# Side-chain substitutions in a minibinder against an EfeO-type cupredoxin-like domain

The site on this Nitrospira EfeO-type cupredoxin-like domain-containing protein posed a mixed chemical problem. Formed mostly of loops, it set greasy leucine, isoleucine, tryptophan and proline side chains beside hydroxyl groups and lysines. The helical, 80-residue binder had to cover the nonpolar patches while accommodating their polar neighbours.

Target sequence: MGACRLIGAVGLMIALQVAGTQAADVAQPVPPFVVPMAADGVQRATIILDSYSYTPNHVIVEAGKPVELTLTSVTTITPHNFIIKELSVEQDVSAGKTITIKFTPTQTGTFPIYCDKRLWPLPSHRNKGMEGKFEVK

Starting binder sequence: GEEEEEESDEEYALRIRNLVERSVLELYEDYGISSSLSEEEIEAFYREVAEALRESNPGNERFVRLFLRYLRYFLRKYFQ

Backbone model:
Amino acid sequence: MGACRLIGAVGLMIALQVAGTQAADVAQPVPPFVVPMAADGVQRATIILDSYSYTPNHVIVEAGKPVELTLTSVTTITPHNFIIKELSVEQDVSAGKTITIKFTPTQTGTFPIYCDKRLWPLPSHRNKGMEGKFEVK
Amino acid sequence: GEEEEEESDEEYALRIRNLVERSVLELYEDYGISSSLSEEEIEAFYREVAEALRESNPGNERFVRLFLRYLRYFLRKYFQ
């Protein structure tokens, strides 16, 4: 019981070593989203496009099986797109629109997702953080 | 001829105005020419841009003020 009163000293230690933990629990990277395989064999996911993000921003699929991504932009004016250059995926998503794309990736690896839109003189949407990872296992 | 002097306040403001208009026209092209936006929608976009602009240009009050002034003007001109 008295040993539990060392919380003050442990609390100081925790504050020091958890400077990135106590605050960073909220800032920890979002876990990857493993796309479930539907009964028909299609890997379906929805990705929300906002300024300046994809949600989810790390998506994992199985190679050689069809993928169907529903891309929904929730912005009022700002245009976005969805680019996975290595897989030849490039899709504009205008403000407020929903677009569904279908493809079957055969090349395994982890590929960047990014938006290449920009309103001069602001940084590109990618530089503002609108990027992610598309992982094909 | 006289050598070009430093840019006047008026010349700077005109240059910023023209650059902002170009940016808004590029946005208008991407959005679609037939779009008509409410004042609320324009204000939401304005706030998004203002936040990003201040983060990208700390301490550059003259540029930020002029940019945002012209941004609001051209958003209303082309989207309303």
């Amino acid at each position: 019981m008295g040993a539990c009163r060392l919380i003050g000293a442990v609390g100081l230690m925790i504050a020091l070593q958890v400077a990135g933990t106590q605050a960073a629990d909220v800032a920890q990277p979002v876990p990857p989203f493993v796309v479930p395989m539907a009964a028909d064999g299609v890997q379906r996911a929805t990705i929300i496009l906002d300024s300046y993000s994809y949600t989810p921003n790390h998506v994992i699929v199985e190679a050689g099986k069809p993928v169907e991504l529903t891309l929904t932009s929730v912005t009022t004016i700002t245009p976005h797109n969805f680019i996975i250059k290595e897989l030849s995926v490039e899709q504009d998503v205008s403000a407020g629109k929903t677009i569904t794309i279908k493809f079957t990736p055969t090349q395994t690896g982890t590929f960047p997702i990014y938006c290449d839109k920009r309103l001069w003189p602001l940084p590109s949407h990618r530089n503002k953080g609108m990027e992610g990872k598309f992982e094909v296992k | 001829g006289e050598e070009e002097e430093e840019e006047s306040d008026e010349e700077y403001a005109l240059r910023i105005r023209n650059l902002v208009e170009r940016s808004v026209l590029e946005l208008y092209e991407d959005y679609g020419i037939s779009s008509s936006l409410s004042e609320e929608e324009i204000e939401a976009f304005y706030r998004e841009v203002a936040e990003a602009l201040r983060e990208s240009n700390p301490g550059n009050e003259r540029f930020v003020r002029l940019f945002l002034r012209y941004l609001r003007y051209f958003l209303r001109k082309y989207f309303q």

All structures and binding outcomes were computed, not measured. Each step was made on, and compared with, the best design so far, termed the baseline.

## Step 1: L19K+E48D+F79P

In the starting binder, Leu19 lay against target Trp120, Glu48 hydrogen-bonded to target Ser51, Tyr52 and Thr78, and Phe79 contacted target Ile77. L19K+E48D+F79P was predicted to render the binder less potent and was discarded. No reliable complex emerged. Charge beside the tryptophan, a shorter acid or proline in a helix could each have been responsible.

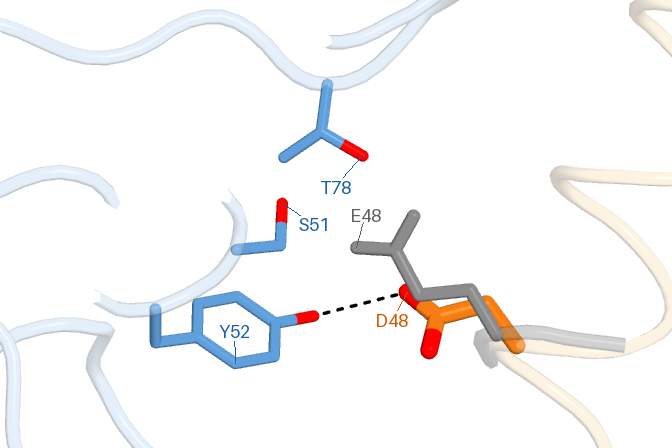
E48D near target Ser51, Tyr52 and Thr78, with the old side chain gray, the new one orange and target residues blue. The close-ups each come from a single predicted structure, whose polar contacts are dashed; a bond that most other predictions lack is treated as absent in the text.

## Step 2: F45I

Binder Phe45, in the second helix, rested on target Ile77. The F45I variant was predicted to bind worse and was dropped. Its placement on the target was uncertain, suggesting that a smaller, β-branched side chain could not replace the ring despite being hydrophobic.

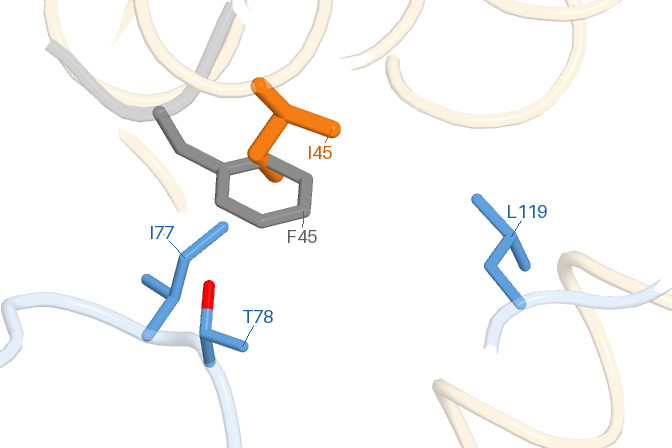
F45I with target Ile77, Thr78 and Leu119.

## Step 3: A52E

Binder Ala52, further along that helix, touched target Leu122. Carrying A52E, the binder was greatly improved in predicted binding and became the baseline. Glu52 retained the Leu122 contact, hydrogen-bonded to target Tyr52, and both lay along target Lys128 and formed a salt bridge with it, although binder Ser56 lost its packing against target Pro123. Glutamate probably suited this boundary because its methylenes could cover nonpolar surface while its carboxylate reached polar partners.

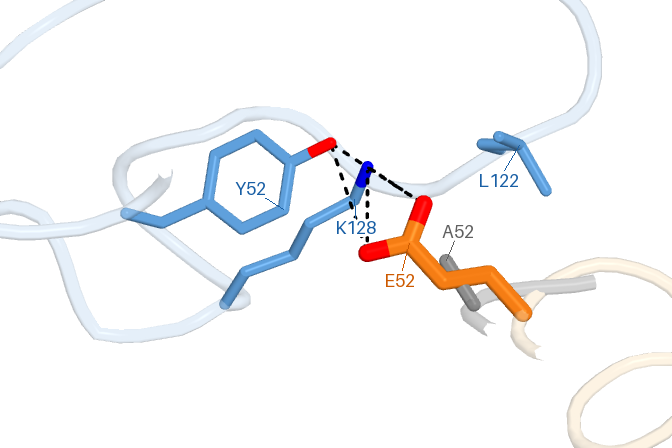
A52E with target Tyr52, Leu122 and Lys128.

## Step 4: E26S

Binder Glu26, in the first helix, had no persistent contact with the target. With E26S, binding was expected to fall sharply, and the A52E baseline stood. Ser26 also made no lasting contact, while binder Tyr31 gained interactions with target Thr76 and Ile77. These contacts did not explain the decline; lower helix propensity or the loss of negative charge may have contributed.

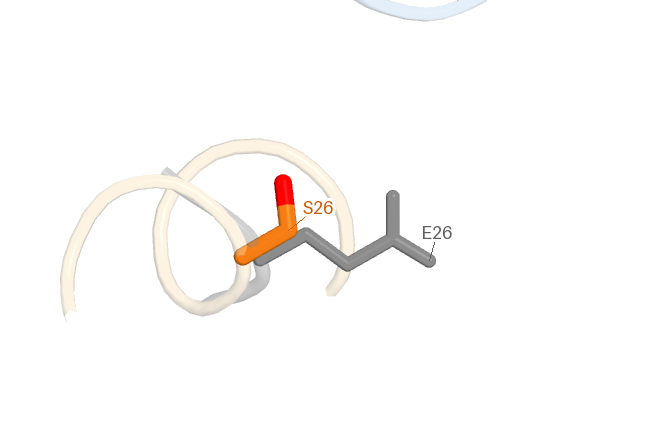
E26S, with no target residue near enough to show.

## Step 5: L19M+N57F+N60Q

Binder Leu19 contacted target Trp120, whereas the loop residues Asn57 and Asn60 did not consistently engage the target. L19M+N57F+N60Q was classified as affinity-enhancing in the prediction and joined A52E in the baseline. Met19 stayed on Trp120, Phe57 reached target Pro121, and Gln60 remained unengaged; binder Glu52 ceased packing against target Lys128. Aromatic rings pair well with proline, making Phe57 a plausible contributor, but no substitution was tested alone.

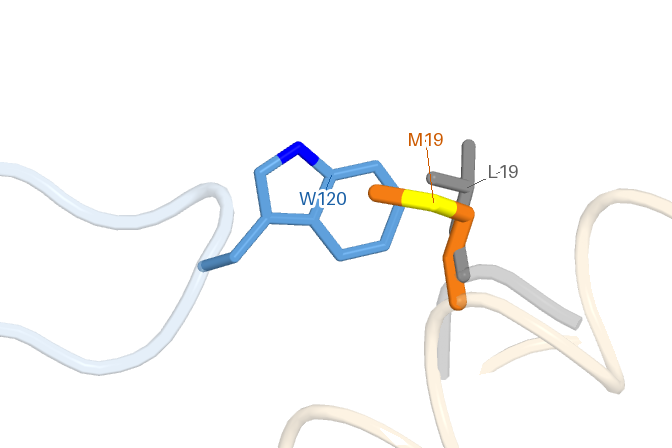
L19M with target Trp120.

## Step 6: S35R

Binder Ser35 sat in a loop, without regular target contact. The modelled grip of the S35R variant was looser, and it was not retained. Arg35 found no partner. Binder Phe45 gained target Leu119, but binder Leu37 and Phe79 lost target Thr76 and Ile77, respectively, which suggested an indirect disturbance of packing.

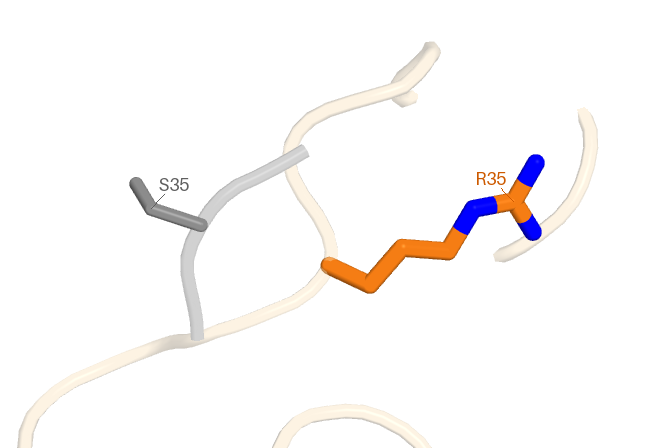
S35R, with the old binder overlaid on the new pose and no target residue within drawing range.

## Step 7: E26S

Binder Glu26, still without a stable target contact, was substituted in the updated baseline. E26S rendered the binder far less potent in the prediction and was rejected again. Ser26 remained unengaged, binder Tyr31 gained target Ala95, and binder Leu37 and Phe79 lost their hold on target Thr76 and Ile77. The repeated decline suggested an indirect role for Glu26.

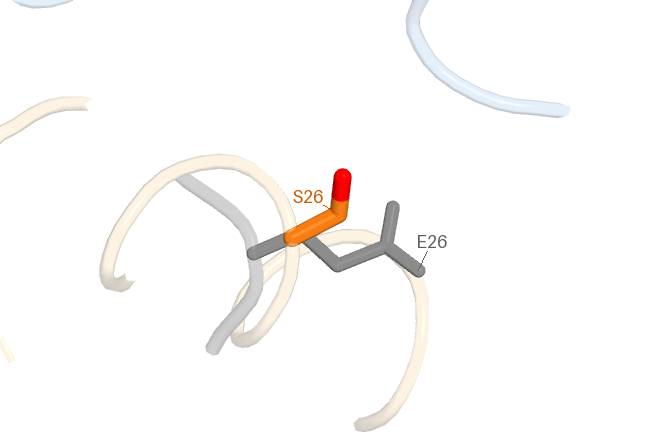
E26S, with no target residue close enough to appear.

## Step 8: L14E+E41L+Y78E

Binder Glu41 lay against target Thr76; binder Leu14 and Tyr78 made no sustained target contact. The L14E+E41L+Y78E variant was predicted to bind much worse and was dropped. Leu41 kept Thr76 and the new glutamates found no partners, while binder Leu27, Leu37 and Phe63 lost target Leu119, Thr76 and Trp120, respectively. Charging two hydrophobic positions may have unsettled the helical bundle.

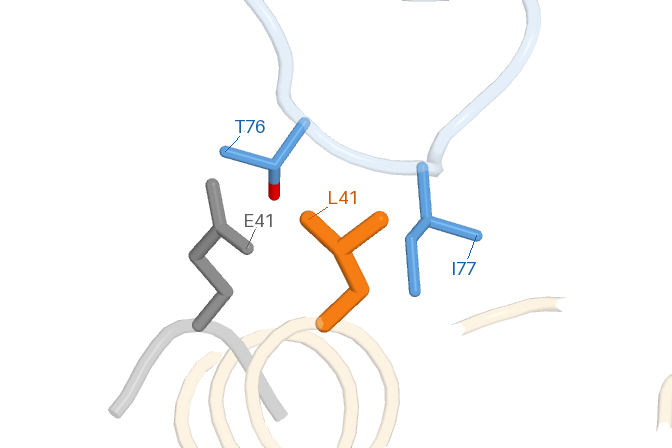
E41L with target Thr76 and Ile77.

## Step 9: A44E

Binder Ala44, in the second helix, had no regular partner on the target. Carrying A44E, the binder was essentially unchanged in predicted binding, so the baseline was kept. Glu44 formed no lasting contact either, and presumably faced solvent.

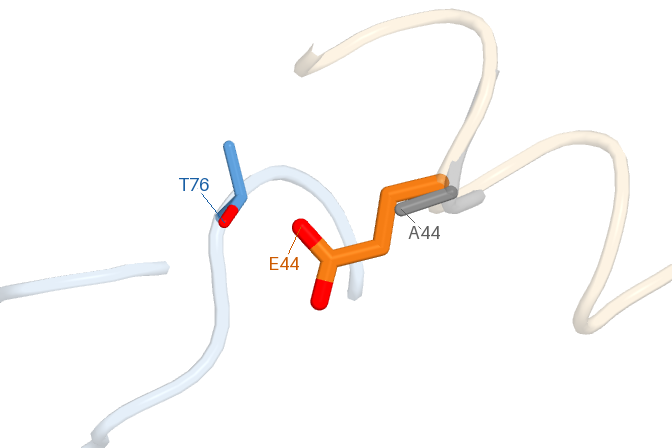
A44E with target Thr76.

## Step 10: L27A+S56A+F74H

Binder Leu27 spanned target Ile77, Pro79 and Leu119, Ser56 grazed target Leu122 and Pro123, and Phe74 lay outside the interface. With L27A+S56A+F74H, binding was expected to decrease steeply, and the variant was set aside. No dependable binding mode was found. Truncating the central leucine was a likely cause, although the other substitutions could have contributed.

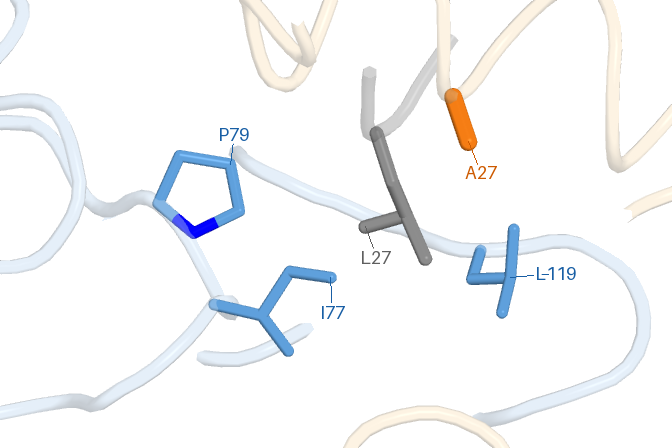
L27A with target Ile77, Pro79 and Leu119.

## Step 11: S35R+E39D+E41L

Of binder Ser35, Glu39 and Glu41, only the last consistently touched the target, at Thr76. S35R+E39D+E41L was classified as strongly affinity-reducing in the prediction and was not adopted. Leu41 preserved that contact, and Arg35 and Asp39 gained none. Binder Glu52 regained packing with target Lys128, but binder Leu27 and Leu37 lost target Ile77 and Thr76. S35R, unfavorable alone, probably accounted for part of the decline.

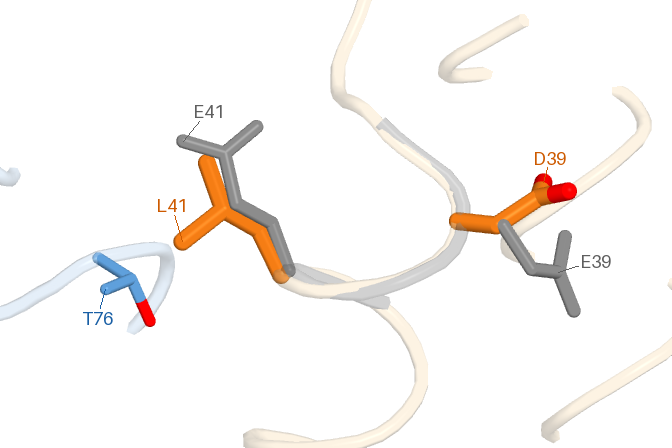
E41L and E39D with target Thr76, the old binder overlaid on the new pose.

## Step 12: S35R+E40R+F63L

Binder Phe63, in the third helix, covered target Trp120 and Pro121, while Ser35 and Glu40 lacked steady partners. The computed grip of S35R+E40R+F63L was far looser, leaving the baseline in place. None of the new residues engaged the target. Binder Tyr31 and Phe45 gained contacts, but binder Leu27 lost target Ile77 and Leu119, and binder Asp30 lost target Pro79. Leucine seemed too short to replace the ring, and the added positive charge may have compounded this.

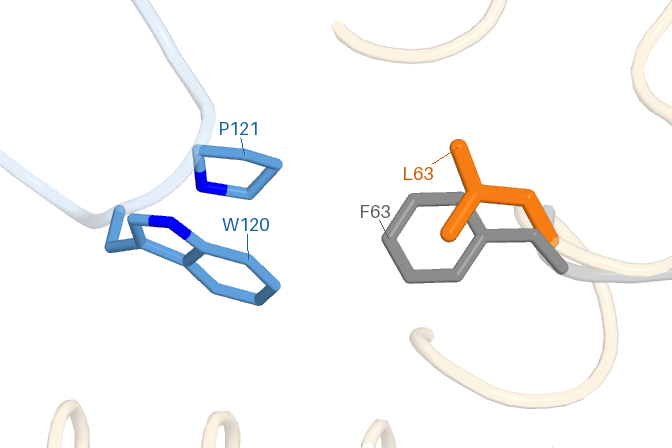
F63L with target Trp120 and Pro121.

## Step 13: Y46V+S56V+F63L

Binder Tyr46 had no stable target contact, Ser56 brushed target Leu122 and Pro123, and Phe63 rested on target Trp120 and Pro121. Y46V+S56V+F63L was predicted to render the binder much less potent and was discarded. Val56 settled against Leu122 and Pro123, Val46 remained unengaged, and Leu63 again lost both partners. Other contacts were reshuffled, with binder Leu27 leaving target Leu119. Any local gain was apparently outweighed, perhaps by removing two aromatic rings.

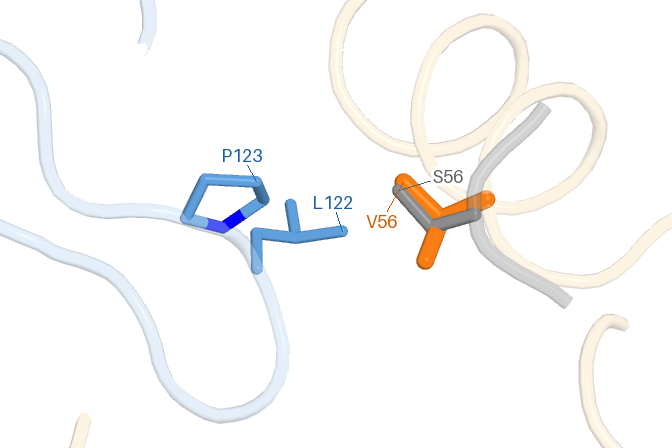
S56V with target Leu122 and Pro123.

## Step 14: E41L

Binder Glu41, adjoining target Thr76, was now substituted alone. The E41L variant was predicted to bind worse and was dropped. Leu41 still touched Thr76, so the contacts offered no explanation. A polar side chain may better suit this hydroxyl-bearing edge.

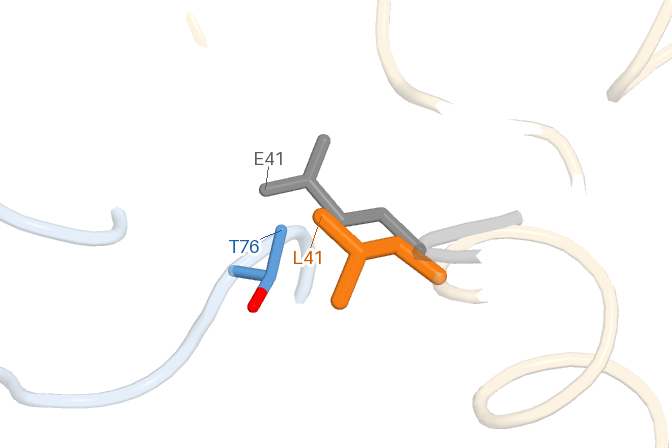
E41L with target Thr76.

## Step 15: S23Q+E41F+L53K

Binder Ser23 skimmed target Leu119 and Trp120, Glu41 met target Thr76, and Leu53 nestled against target Pro121 and Leu122. Carrying S23Q+E41F+L53K, the binder was severely impaired in predicted binding and was not pursued. The complex could not be modelled with confidence. Lysine on a nonpolar patch was a plausible liability, as were extra bulk at position 23 and another hydrophobe at 41.

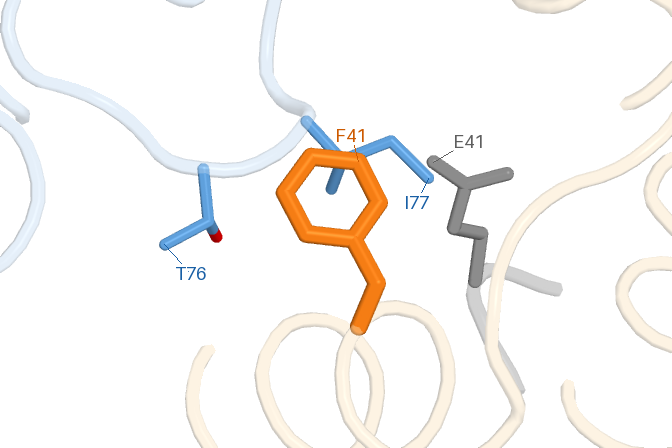
E41F with target Thr76 and Ile77.

## Step 16: L27K+F57Y+F63Q

Binder Leu27 contacted target Ile77, Pro79 and Leu119, Phe57 touched target Pro121, and Phe63 covered target Trp120 and Pro121. With L27K+F57Y+F63Q, binding was expected to decrease greatly, and the baseline stood. The binder shifted on the target: Lys27 only grazed Trp120, and Gln63 disengaged. Tyr57 kept Pro121 and hydrogen-bonded to its backbone, and binder Tyr28 and Tyr31 made new contacts. These probably could not offset making two hydrophobic anchors polar.

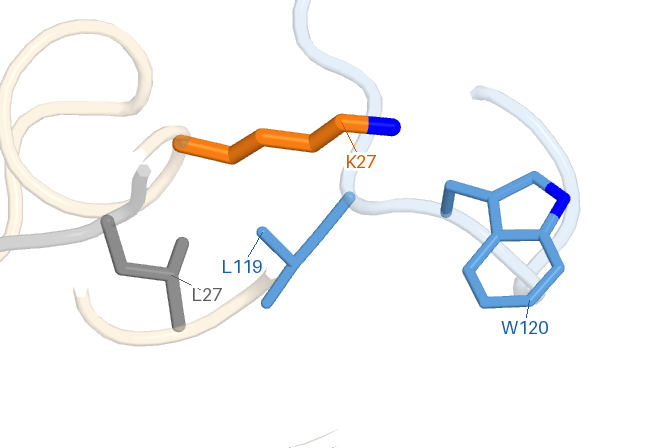
L27K with target Leu119 and Trp120, the old binder overlaid on the new pose.

## Final design and requirements of the site

The best design overall came from step 5 and carried L19M+A52E+N57F+N60Q. It was predicted to bind far better than the starting binder, with a confidently modelled interface.

Final binder sequence: GEEEEEESDEEYALRIRNMVERSVLELYEDYGISSSLSEEEIEAFYREVAEELRESFPGQERFVRLFLRYLRYFLRKYFQ

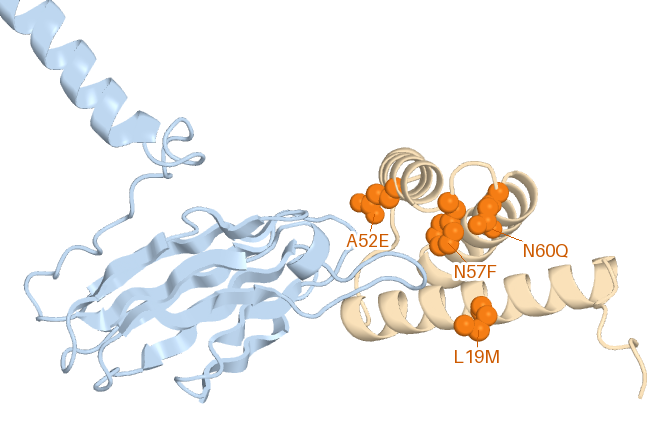
The final complex, with the target pale blue, the binder pale orange and side chains differing from the start as orange spheres.

The predictions favored broad hydrophobic coverage of two target loops. Binder Leu27, Leu37, Phe45 and Phe79 surrounded target Ile77, with the ring at 45 preferred over isoleucine. Binder Met19, Val49, Leu53, Phe57, Phe63 and Phe67 covered target Leu119 through Leu122, where neither leucine nor glutamine at 63 maintained contact. At the rim, the clearest gain came from binder Glu52 reaching target Tyr52 and Lys128, and glutamate was preferred to leucine at binder position 41, beside target Thr76.

The predictions disfavored variants that shrank or charged the hydrophobic anchors, although most such substitutions were tested only in combination. They also disfavored serine at binder position 26 and arginine at 35, so lack of direct target contact did not make a position safe to change.